Q: A histidine sits among lysines on a helix of the target, a putative PIN-family toxin. The binder is an antibody Fv, numbered sequentially along each chain.

Target: MKVTVDTNFLISATQWDYSVAHKLLKKFILSDAKIFITQDILDETAEVLERDFEYSKNEAKNIIEKILLFAKLIEPKQKVEIIKDDPDDNKVIECAIEPSSHYIVTYDGHLLKLKEYKGIKIMKPEGILRSFSH

Starting binder: VH: QVQLQETGGGLVQPGGSMKISCVTSGFTFSIYYMSWVRQSPGKGLEWVAEIRNRAQGYTTYYAPSVKGRFTVSRDDSQNMVYLQMNNLRAEDTGIYYCAQIEPLLYYFEYWGQGTTVTVSS VL: DIVLTQTPLTLPVSPGQRATISCRASQSLLDYDVNELNWYQQKPGQPPKLLVHAASRLASGVPARFSGSGSGTDFTLTIHPVEPEDFATYYCQQSYSETRTFGGGTKLEIK

Predicted complex (target, then binder):
């Protein structure tokens, strides 16, 4: 299974062990799912870790290195301009198109409104987790 | 190279107090959970206490057998974890291991060699 | 607290044979289809070493003769074939609860 995740998913999944995102990430890892991210997503994740969790640059770097043990870094070739209200959300769609992800896993309202794009399903962590519990 | 070293064990009388320490190196201490696990002669492993990381607000958890008597704490600037043990009893006798918990998959990844606490008259 | 009951307490076995160790939990250890049950090996004078996590996933560097199975409340560690270095004490451990617990241990002895 191929999934694309965003910054808020990575923060919730790696920093809050009670979150649904955390439980879903464990399930992805233990089922050898392919998890795709971009350098922009990693850079934003590091910025949030330093700013909001008060990690040092070295601590944040080590957390990013742990993320790269289970996530695959890709460089999208194709630009997308489907989201007008928040153009940065198009970067998540670009990340999902490149490897032909089956899912985008996100809490972002603009992405979720699309429900689907080019066969890629856009779902909250709760929706994905319910789908694979059966 | 990951290292965990416990210190501060020894002989203490029932009802007494003792503080044991664990110094760590070779990993980014602040992102891991830390536990104390004890083992007495003729008994198995017993998880004692745990302290979570900065993202979890350093939340603590205790086994029922020690809750109210033991306090776990940490100092991320020194890469240290501590166990303050009060009102010690004979059943608290054992080897106390400091152990690192992998915070995503929840297993004990690295362990120290242990320090011995003996509670006896 | 979640009680883990290991059987047998002592398991005599000859090298080359199969060893089967049981761990039963007082409640289900399934958390969103992940079994929060780990297995450790401990040799005299050494701290424990992780063998299996998530009931069935081998830790890095652990030989394929070790396997974990089971789900919910009933779990098994299997060693086949038993090698001379495998004589040790084996513990199951749950991480379903914030108050982690260990099983009582199974000592694997030469027969």
């Amino acid at each position: 299974m191929k999934v694309t995740v965003d910054t808020n998913f990575l923060i919730s999944a790696t920093q809050w062990d009670y979150s649904v995102a955390h439980k879903l990430l464990k399930k992805f890892i233990l089922s050898d799912a392919k998890i795709f991210i971009t350098q922009d997503i990693l850079d934003e994740t590091a910025e949030v870790l330093e700013r909001d969790f008060e990690y040092s640059k070295n601590e944040a770097k080590n957390i990013i290195e742990k993320i790269l043990l289970f996530a695959k870094l890709i460089e999208p070739k194709q630009k997308v301009e489907i989201i007008k209200d928040d153009p940065d959300d198009n970067k998540v769609i670009e990340c999902a198109i490149e490897p032909s992800s089956h899912y985008i896993v996100t809490y972002d309202g603009h992405l979720l409104k699309l429900k689907e794009y080019k066969g890629i399903k856009i779902m909250k962590p709760e929706g994905i987790l319910r789908s694979f519990s059966h | 190279q990951v290292q965990l070293q416990e210190t501060g064990g020894g002989l203490v009388q029932p009802g007494g107090s003792m503080k044991i320490s664990c110094v760590t190196s070779g990993f980014t201490f602040s992102i891991y959970y830390m536990s104390w696990v004890r083992q007495s002669p003729g008994k198995g492993l017993e998880w004692v206490a745990e302290i979570r990381n900065r993202a979890q607000g350093y939340t603590t958890y205790y086994a029922p057998s020690v809750k109210g008597r033991f306090t776990v704490s940490r100092d991320d600037s020194q890469n240290m974890v501590y166990l303050q043990m009060n009102n010690l009893r004979a059943e608290d006798t054992g080897i106390y291991y400091c152990a690192q918990i992998e915070p995503l998959l929840y297993y004990f990844e690295y362990w120290g060699q242990g320090t011995t606490v003996t509670v006896s008259s | 607290d979640i009680v883990l009951t290991q059987t047998p307490l002592t398991l005599p076995v000859s090298p080359g044979q199969r060893a089967t160790i049981s761990c039963r939990a007082s409640q289900s250890l399934l958390d969103y289809d992940v079994n929060e049950l780990n297995w450790y090996q401990q040799k005299p004078g050494q701290p424990p070493k992780l063998l299996v996590h998530a009931a069935s996933r081998l830790a890095s560097g652990v030989p394929a003769r070790f396997s974990g199975s089971g789900s919910g409340t009933d779990f098994t560690l299997t060693i086949h074939p038993v090698e001379p270095e495998d004589f040790a004490t084996y513990y199951c451990q749950q991480s379903y609860s914030e108050t982690r617990t260990f099983g009582g241990g199974t000592k694997l002895e030469i027969k």

What stands behind the answers?

A: Structures and binding outcomes are all computed predictions, with no measured affinities. Each mutant is compared with the template, the best design so far.

Q: One mutant combines heavy A55→P and L105→F with light D33→G and E98→P. Heavy A55 touches target Q15 and F53, and L105 touches K26 and L30. Light D33 pairs with target K27, while E98 has no steady partner. Improvement or liability?

A: Predicted binding improves, making this the template. Heavy F105 adds target I29, heavy P55 meets Y55, light P98 meets Y18, and light G33 holds K27 by a backbone hydrogen bond. Three salt bridges disappear. Better nonpolar contact may compensate, but no single replacement can take the credit.

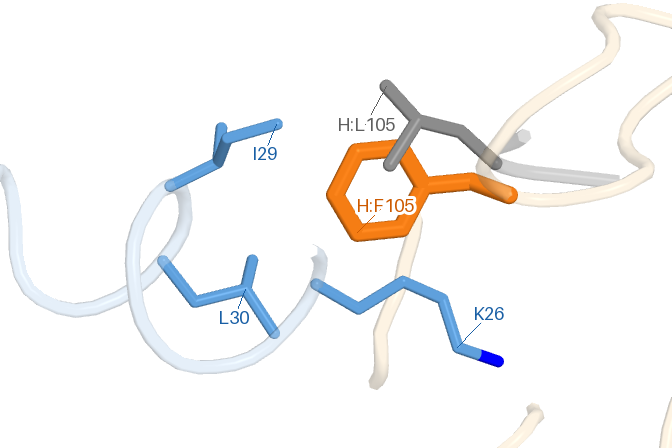
Heavy L105→F beside target K26, I29 and L30, with the old side chain gray, the new orange and the target blue. These views use one predicted model apiece and draw its polar contacts as dashes; the text follows the consensus of the predictions, so the two can differ.

Q: Heavy L104, in CDR-H3, touches target F70 and bonds to H22 through its backbone. Does L104→I gain affinity?

A: Yes, predicted affinity improves, and it carries forward. Isoleucine keeps both contacts and adds target I29, so its earlier branch probably suits this hydrophobic patch.

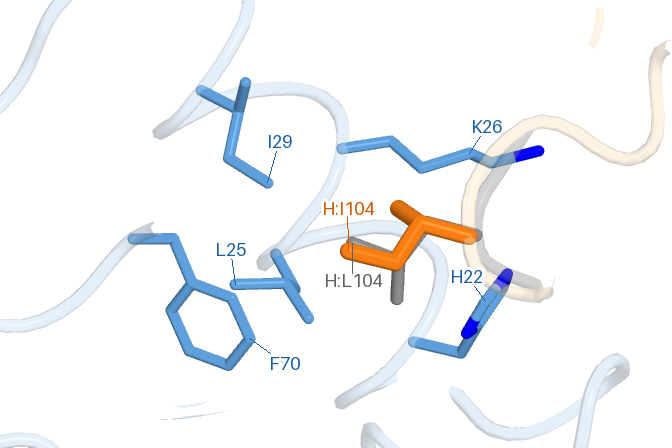
Heavy L104→I near target H22, I29 and F70.

Q: Do heavy F105→Q and light Y32→D, V34→N and A54→G strengthen binding? Heavy F105 covers target K26, I29 and L30. Light Y32 touches K23 and L129, V34 touches K27 and L30, and A54 touches L30.

A: No, modelled binding gets much weaker. Light D32 and N34 bond to target K23, but heavy Q105 retains only K26 and light G54 merely grazes L30. Uncovering target I29 and L30 is the likely cost.

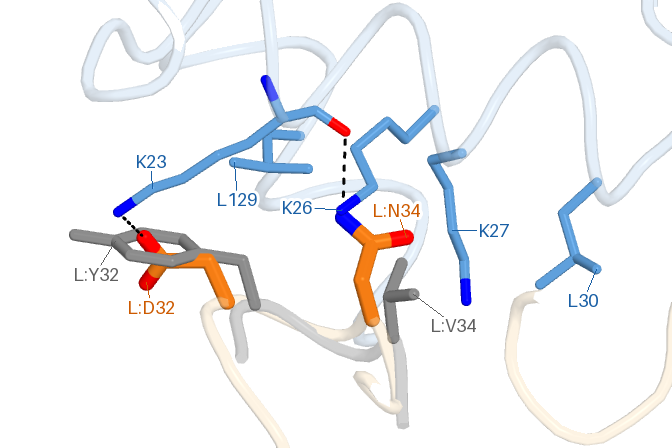
Light Y32→D and V34→N near target K23, K27, L30 and L129.

Q: Heavy Q56 bonds to the target's Q15 backbone. Light R57 holds target L30 and pairs with D32. What is expected of heavy Q56→L with light R57→I?

A: Essentially no effect is expected, so the template stays. Heavy L56 meets target W16 and D17, and light I57 still touches L30. New packing may offset the lost polar bonds.

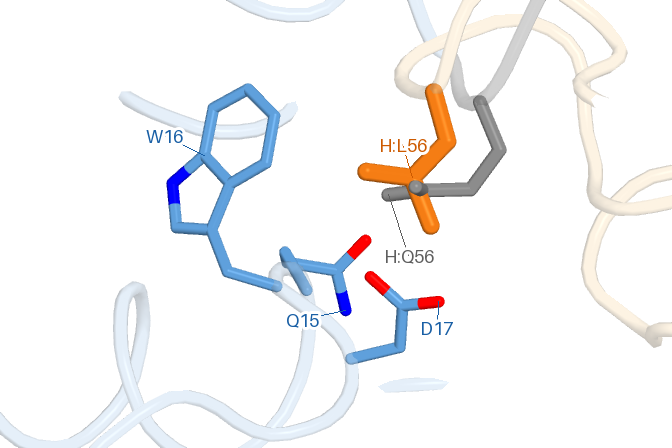
Heavy Q56→L near target Q15, W16 and D17.

Q: Light Y32 rests against target K23 and L129. How does Y32→E compare with the template?

A: It is predicted to bind about as well. Glutamate keeps both neighbors and gains a backbone hydrogen bond to target K27, suggesting the ring is dispensable.

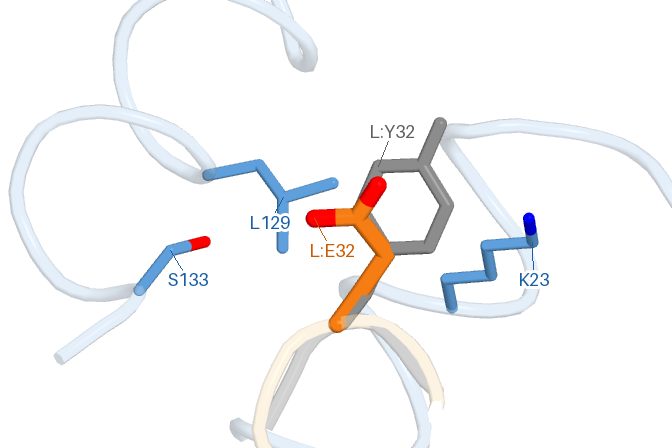
Light Y32→E near target K23 and L129.

Q: How do heavy I104→L, F105→L and Y106→L with light R57→K change engagement? The heavy trio covers target D17, H22, K26, I29, L30 and F70; light R57 holds L30 and D32.

A: They weaken predicted engagement. Heavy L104 adds target L25, but L105 loses I29, L106 loses H22, and light K57 loses the salt bridge. Undoing the favorable isoleucine probably contributes.

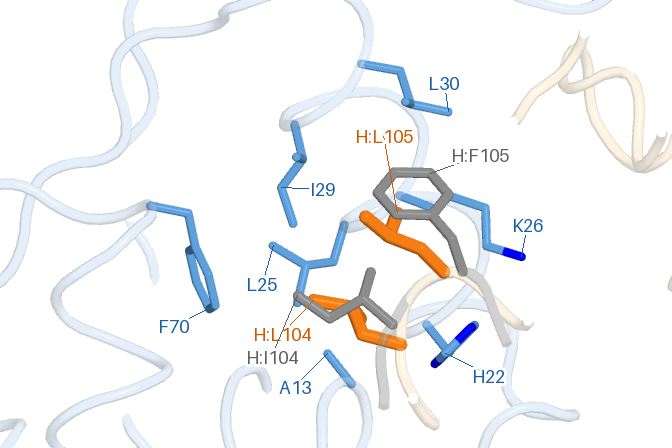
Heavy I104→L and F105→L near target L25, I29, L30 and F70.

Q: Heavy R54 bonds to the backbone of target F53 and E54, and heavy Y106 touches D17 and H22. Do R54→L and Y106→F help or hurt?

A: Neither; the prediction is neutral. Heavy L54 has no lasting contact, while F106 keeps both partners. The arginine's bonds and the tyrosine's hydroxyl seem to add little.

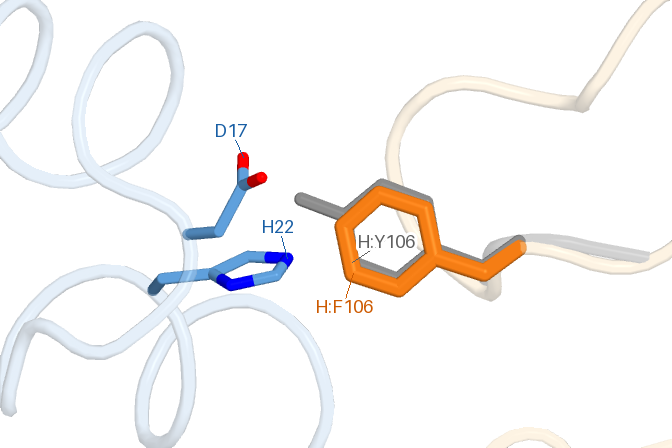
Heavy Y106→F beside target D17 and H22.

Q: Do heavy S30→E, F105→Y and Y106→F with light E36→D gain affinity? Heavy S30 bonds to target E59, F105 covers K26, I29 and L30, and Y106 touches D17 and H22. Light E36 pairs with K26.

A: No, predicted affinity falls sharply. Heavy F106 and light D36 keep their partners, but heavy Y105 retains only target I29, and heavy E30 sits against E59. Lost packing and repulsion between the acids are both plausible causes.

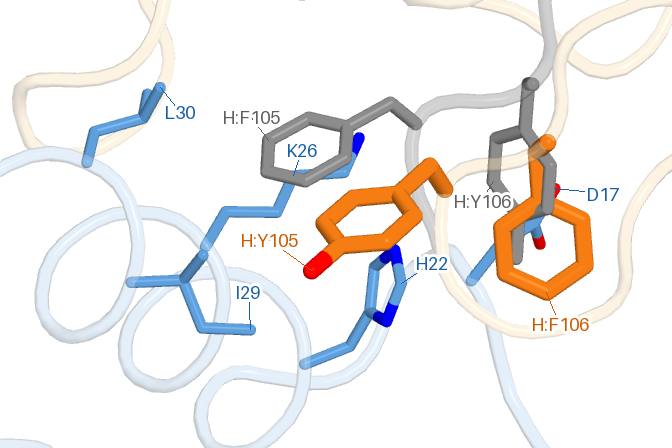
Heavy F105→Y and Y106→F near target D17, H22, K26, I29 and L30.

Q: Does heavy F105→K alone, at the ring covering target K26, I29 and L30, strengthen binding?

A: No, computed binding is far weaker. Lysine only brushes target K26 and I29 and leaves L30. A positive charge probably suits neither the hydrophobic surface nor the neighboring lysine.

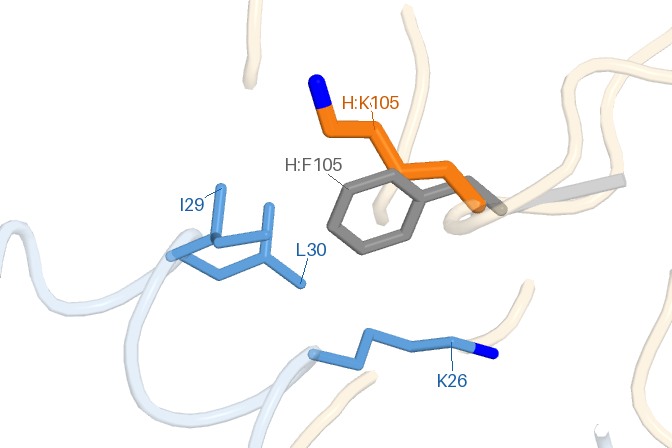
Heavy F105→K near target K26, I29 and L30.

Q: Heavy Y32 touches and hydrogen-bonds to target K66, while light Y32 touches K23 and L129. What should heavy Y32→N with light Y32→E do?

A: Little change is expected. Heavy N32 lets go of the target, while light E32 keeps its neighbors and again bonds to K27. The hold on K66 appears optional.

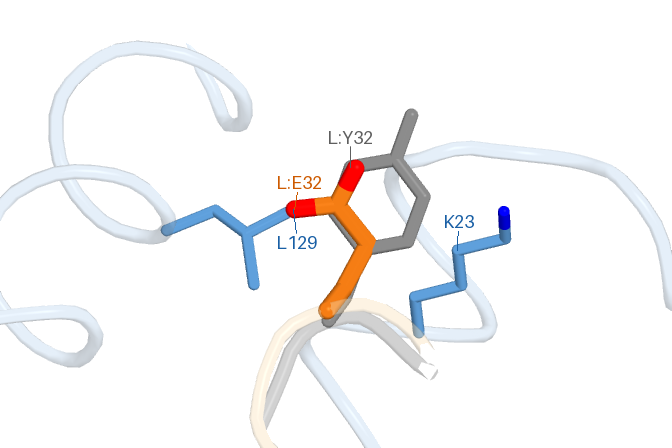
Light Y32→E near target K23 and L129.

Q: Light D31 forms a salt bridge with target K23, which light Y32 touches along with L129. How does D31→Q with Y32→N compare?

A: It is predicted to bind more weakly than the template. Light Q31 has no stable contact, and N32 retains only target K23. Losing the charge pair, the L129 contact or both could explain it.

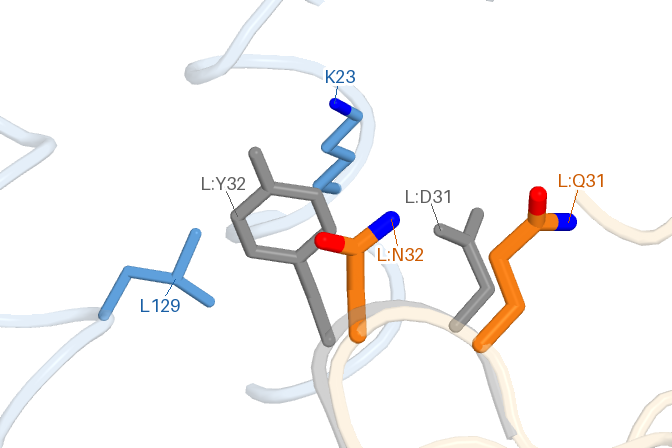
Light D31→Q and Y32→N near target K23 and L129.

Q: How do heavy R54→M and Y106→Q change engagement, given their contacts with target F53 and E54, and D17 and H22, respectively?

A: Modelled engagement is about unchanged. Heavy M54 just grazes target F53, while Q106 leaves H22 and hydrogen-bonds to D17. Both positions seem tolerant.

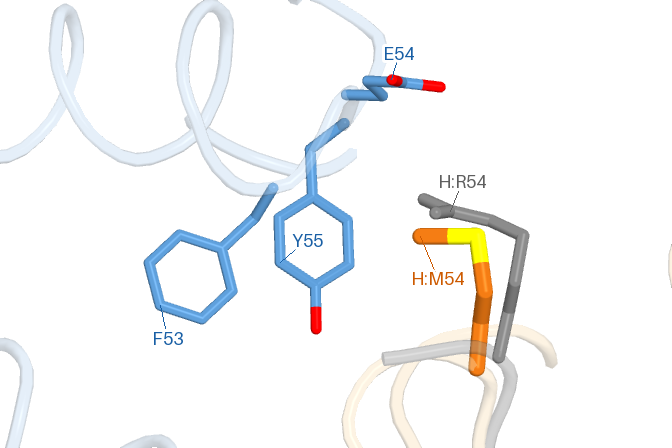
Heavy R54→M near target F53, E54 and Y55.

Q: Light R57 touches target L30, bonds to its backbone and pairs with D32. Is R57→K alone an improvement or a liability?

A: Neither, by prediction. Lysine drops the hydrogen bond but keeps the packing and salt bridge, which apparently suffice.

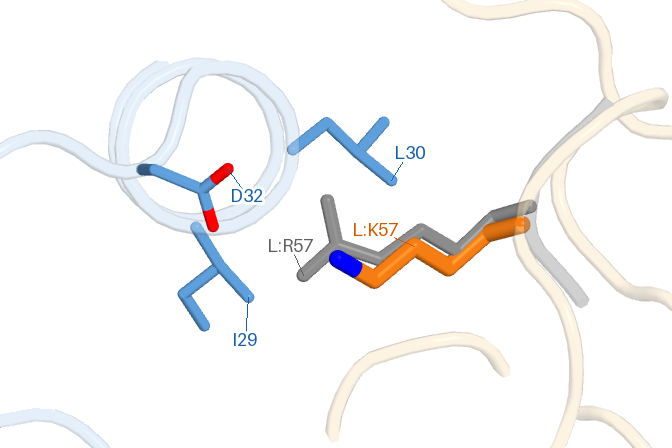
Light R57→K beside target L30 and D32.

Q: Does light Y32→F, against target K23 and L129, gain affinity?

A: No, predicted affinity holds steady. Phenylalanine keeps both contacts and adds a backbone bond to target K27, so the hydroxyl seems unnecessary.

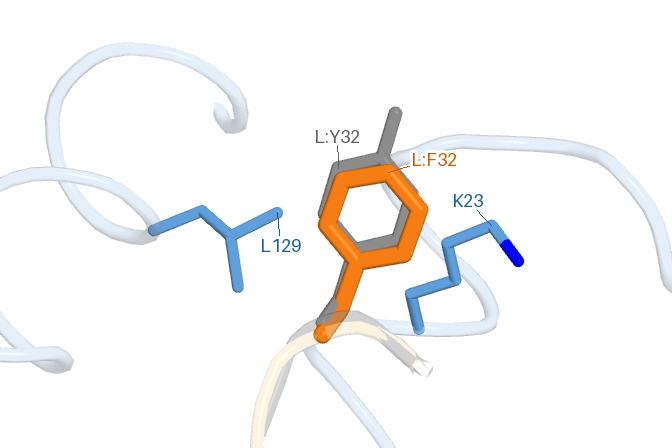
Light Y32→F beside target K23 and L129.

Q: Heavy N53 hardly reaches target Y55, and heavy Y106 touches D17 and H22. Do N53→L and Y106→L strengthen binding?

A: Yes, predicted binding strengthens, and both enter the template. Heavy L53 still only skims target Y55, and L106 keeps just D17. These contacts don't explain the gain, and neither replacement is tested alone.

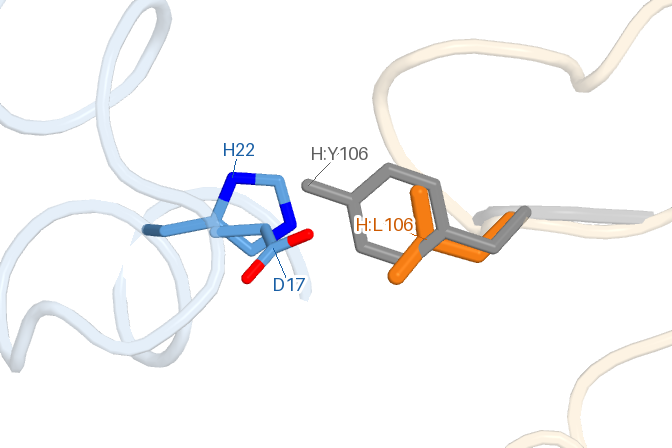
Heavy Y106→L near target D17 and H22.

Q: What is expected of heavy S30→R, I31→V, I104→G and L106→V? S30 bonds to target E59, I31 touches Y55, E59, N62 and I63, I104 holds H22, I29 and F70, and L106 touches D17.

A: Binding is expected to diminish greatly. The mutant cannot be placed reliably on the target, so its contacts are unknown. Shrinking three hydrophobic side chains may be responsible.

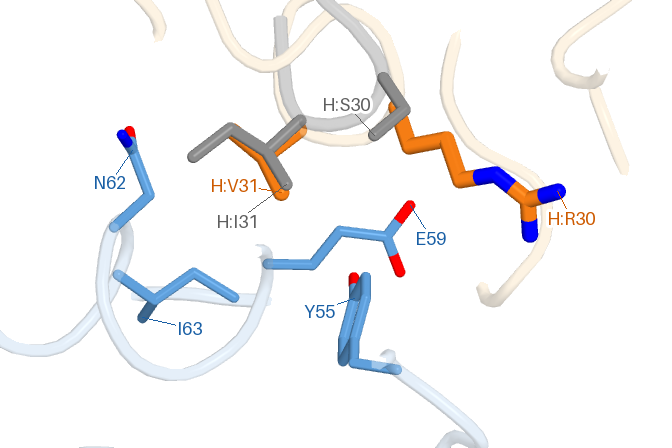
Heavy S30→R and I31→V near target Y55, E59, N62 and I63.

Q: How does heavy I31→L, among target Y55, E59, N62 and I63, compare?

A: It is predicted to bind much as the template does, and is not kept. Leucine retains all four neighbors, suggesting that either shape fits.

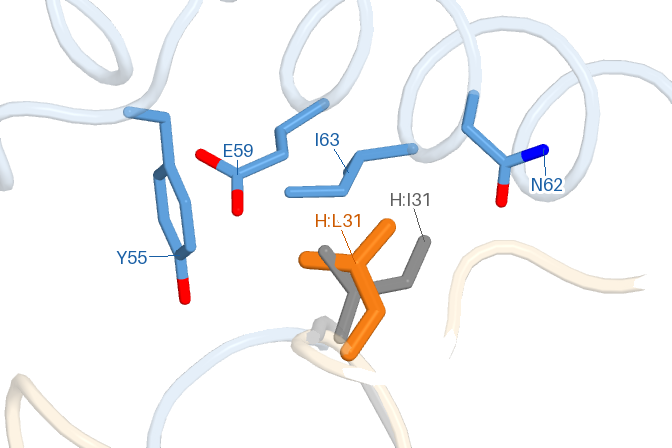
Heavy I31→L among target Y55, E59, N62 and I63.

Q: Which design is best overall?

A: The one carrying heavy N53→L, A55→P, L104→I, L105→F and Y106→L with light D33→G and E98→P. It is predicted to bind far better than the start, with a confidently modelled interface.

Its sequence: VH: QVQLQETGGGLVQPGGSMKISCVTSGFTFSIYYMSWVRQSPGKGLEWVAEIRLRPQGYTTYYAPSVKGRFTVSRDDSQNMVYLQMNNLRAEDTGIYYCAQIEPIFLYFEYWGQGTTVTVSS VL: DIVLTQTPLTLPVSPGQRATISCRASQSLLDYGVNELNWYQQKPGQPPKLLVHAASRLASGVPARFSGSGSGTDFTLTIHPVEPEDFATYYCQQSYSPTRTFGGGTKLEIK

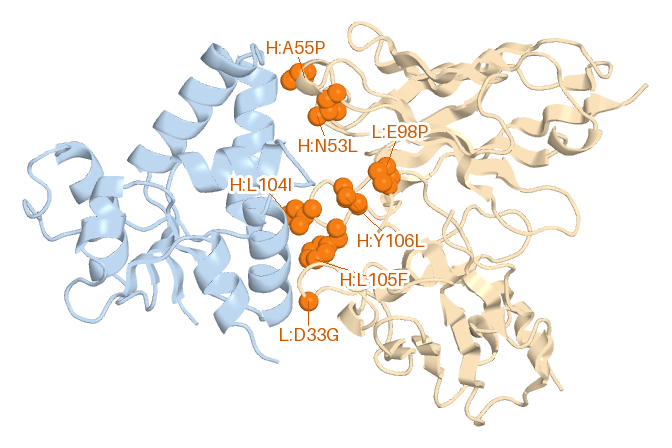
The final complex, with the target pale blue, the binder pale orange and the changed side chains as orange spheres.

Q: What does this target want from a binder?

A: The predictions favor hydrophobic cover for target I29, L30 and F70: isoleucine at heavy 104 and phenylalanine at heavy 105, with light V34 and A54 alongside. Around that patch, the best design pairs light D31 and E36 with target K23 and K26, and heavy R52 with D17, though their separate worth is untested.

Heavy 31 accepts isoleucine or leucine, while heavy 54 and 106 and light 32 and 57 tolerate varied side chains. The leucines at heavy 53 and 106 are favored as a pair.

The clearest thing to avoid is lysine at heavy 105. On evidence from combined replacements, the predictions also disfavor polar groups there, glycine at heavy 104, an acid facing target E59, and giving up the light-chain contacts with K23 and L129 together.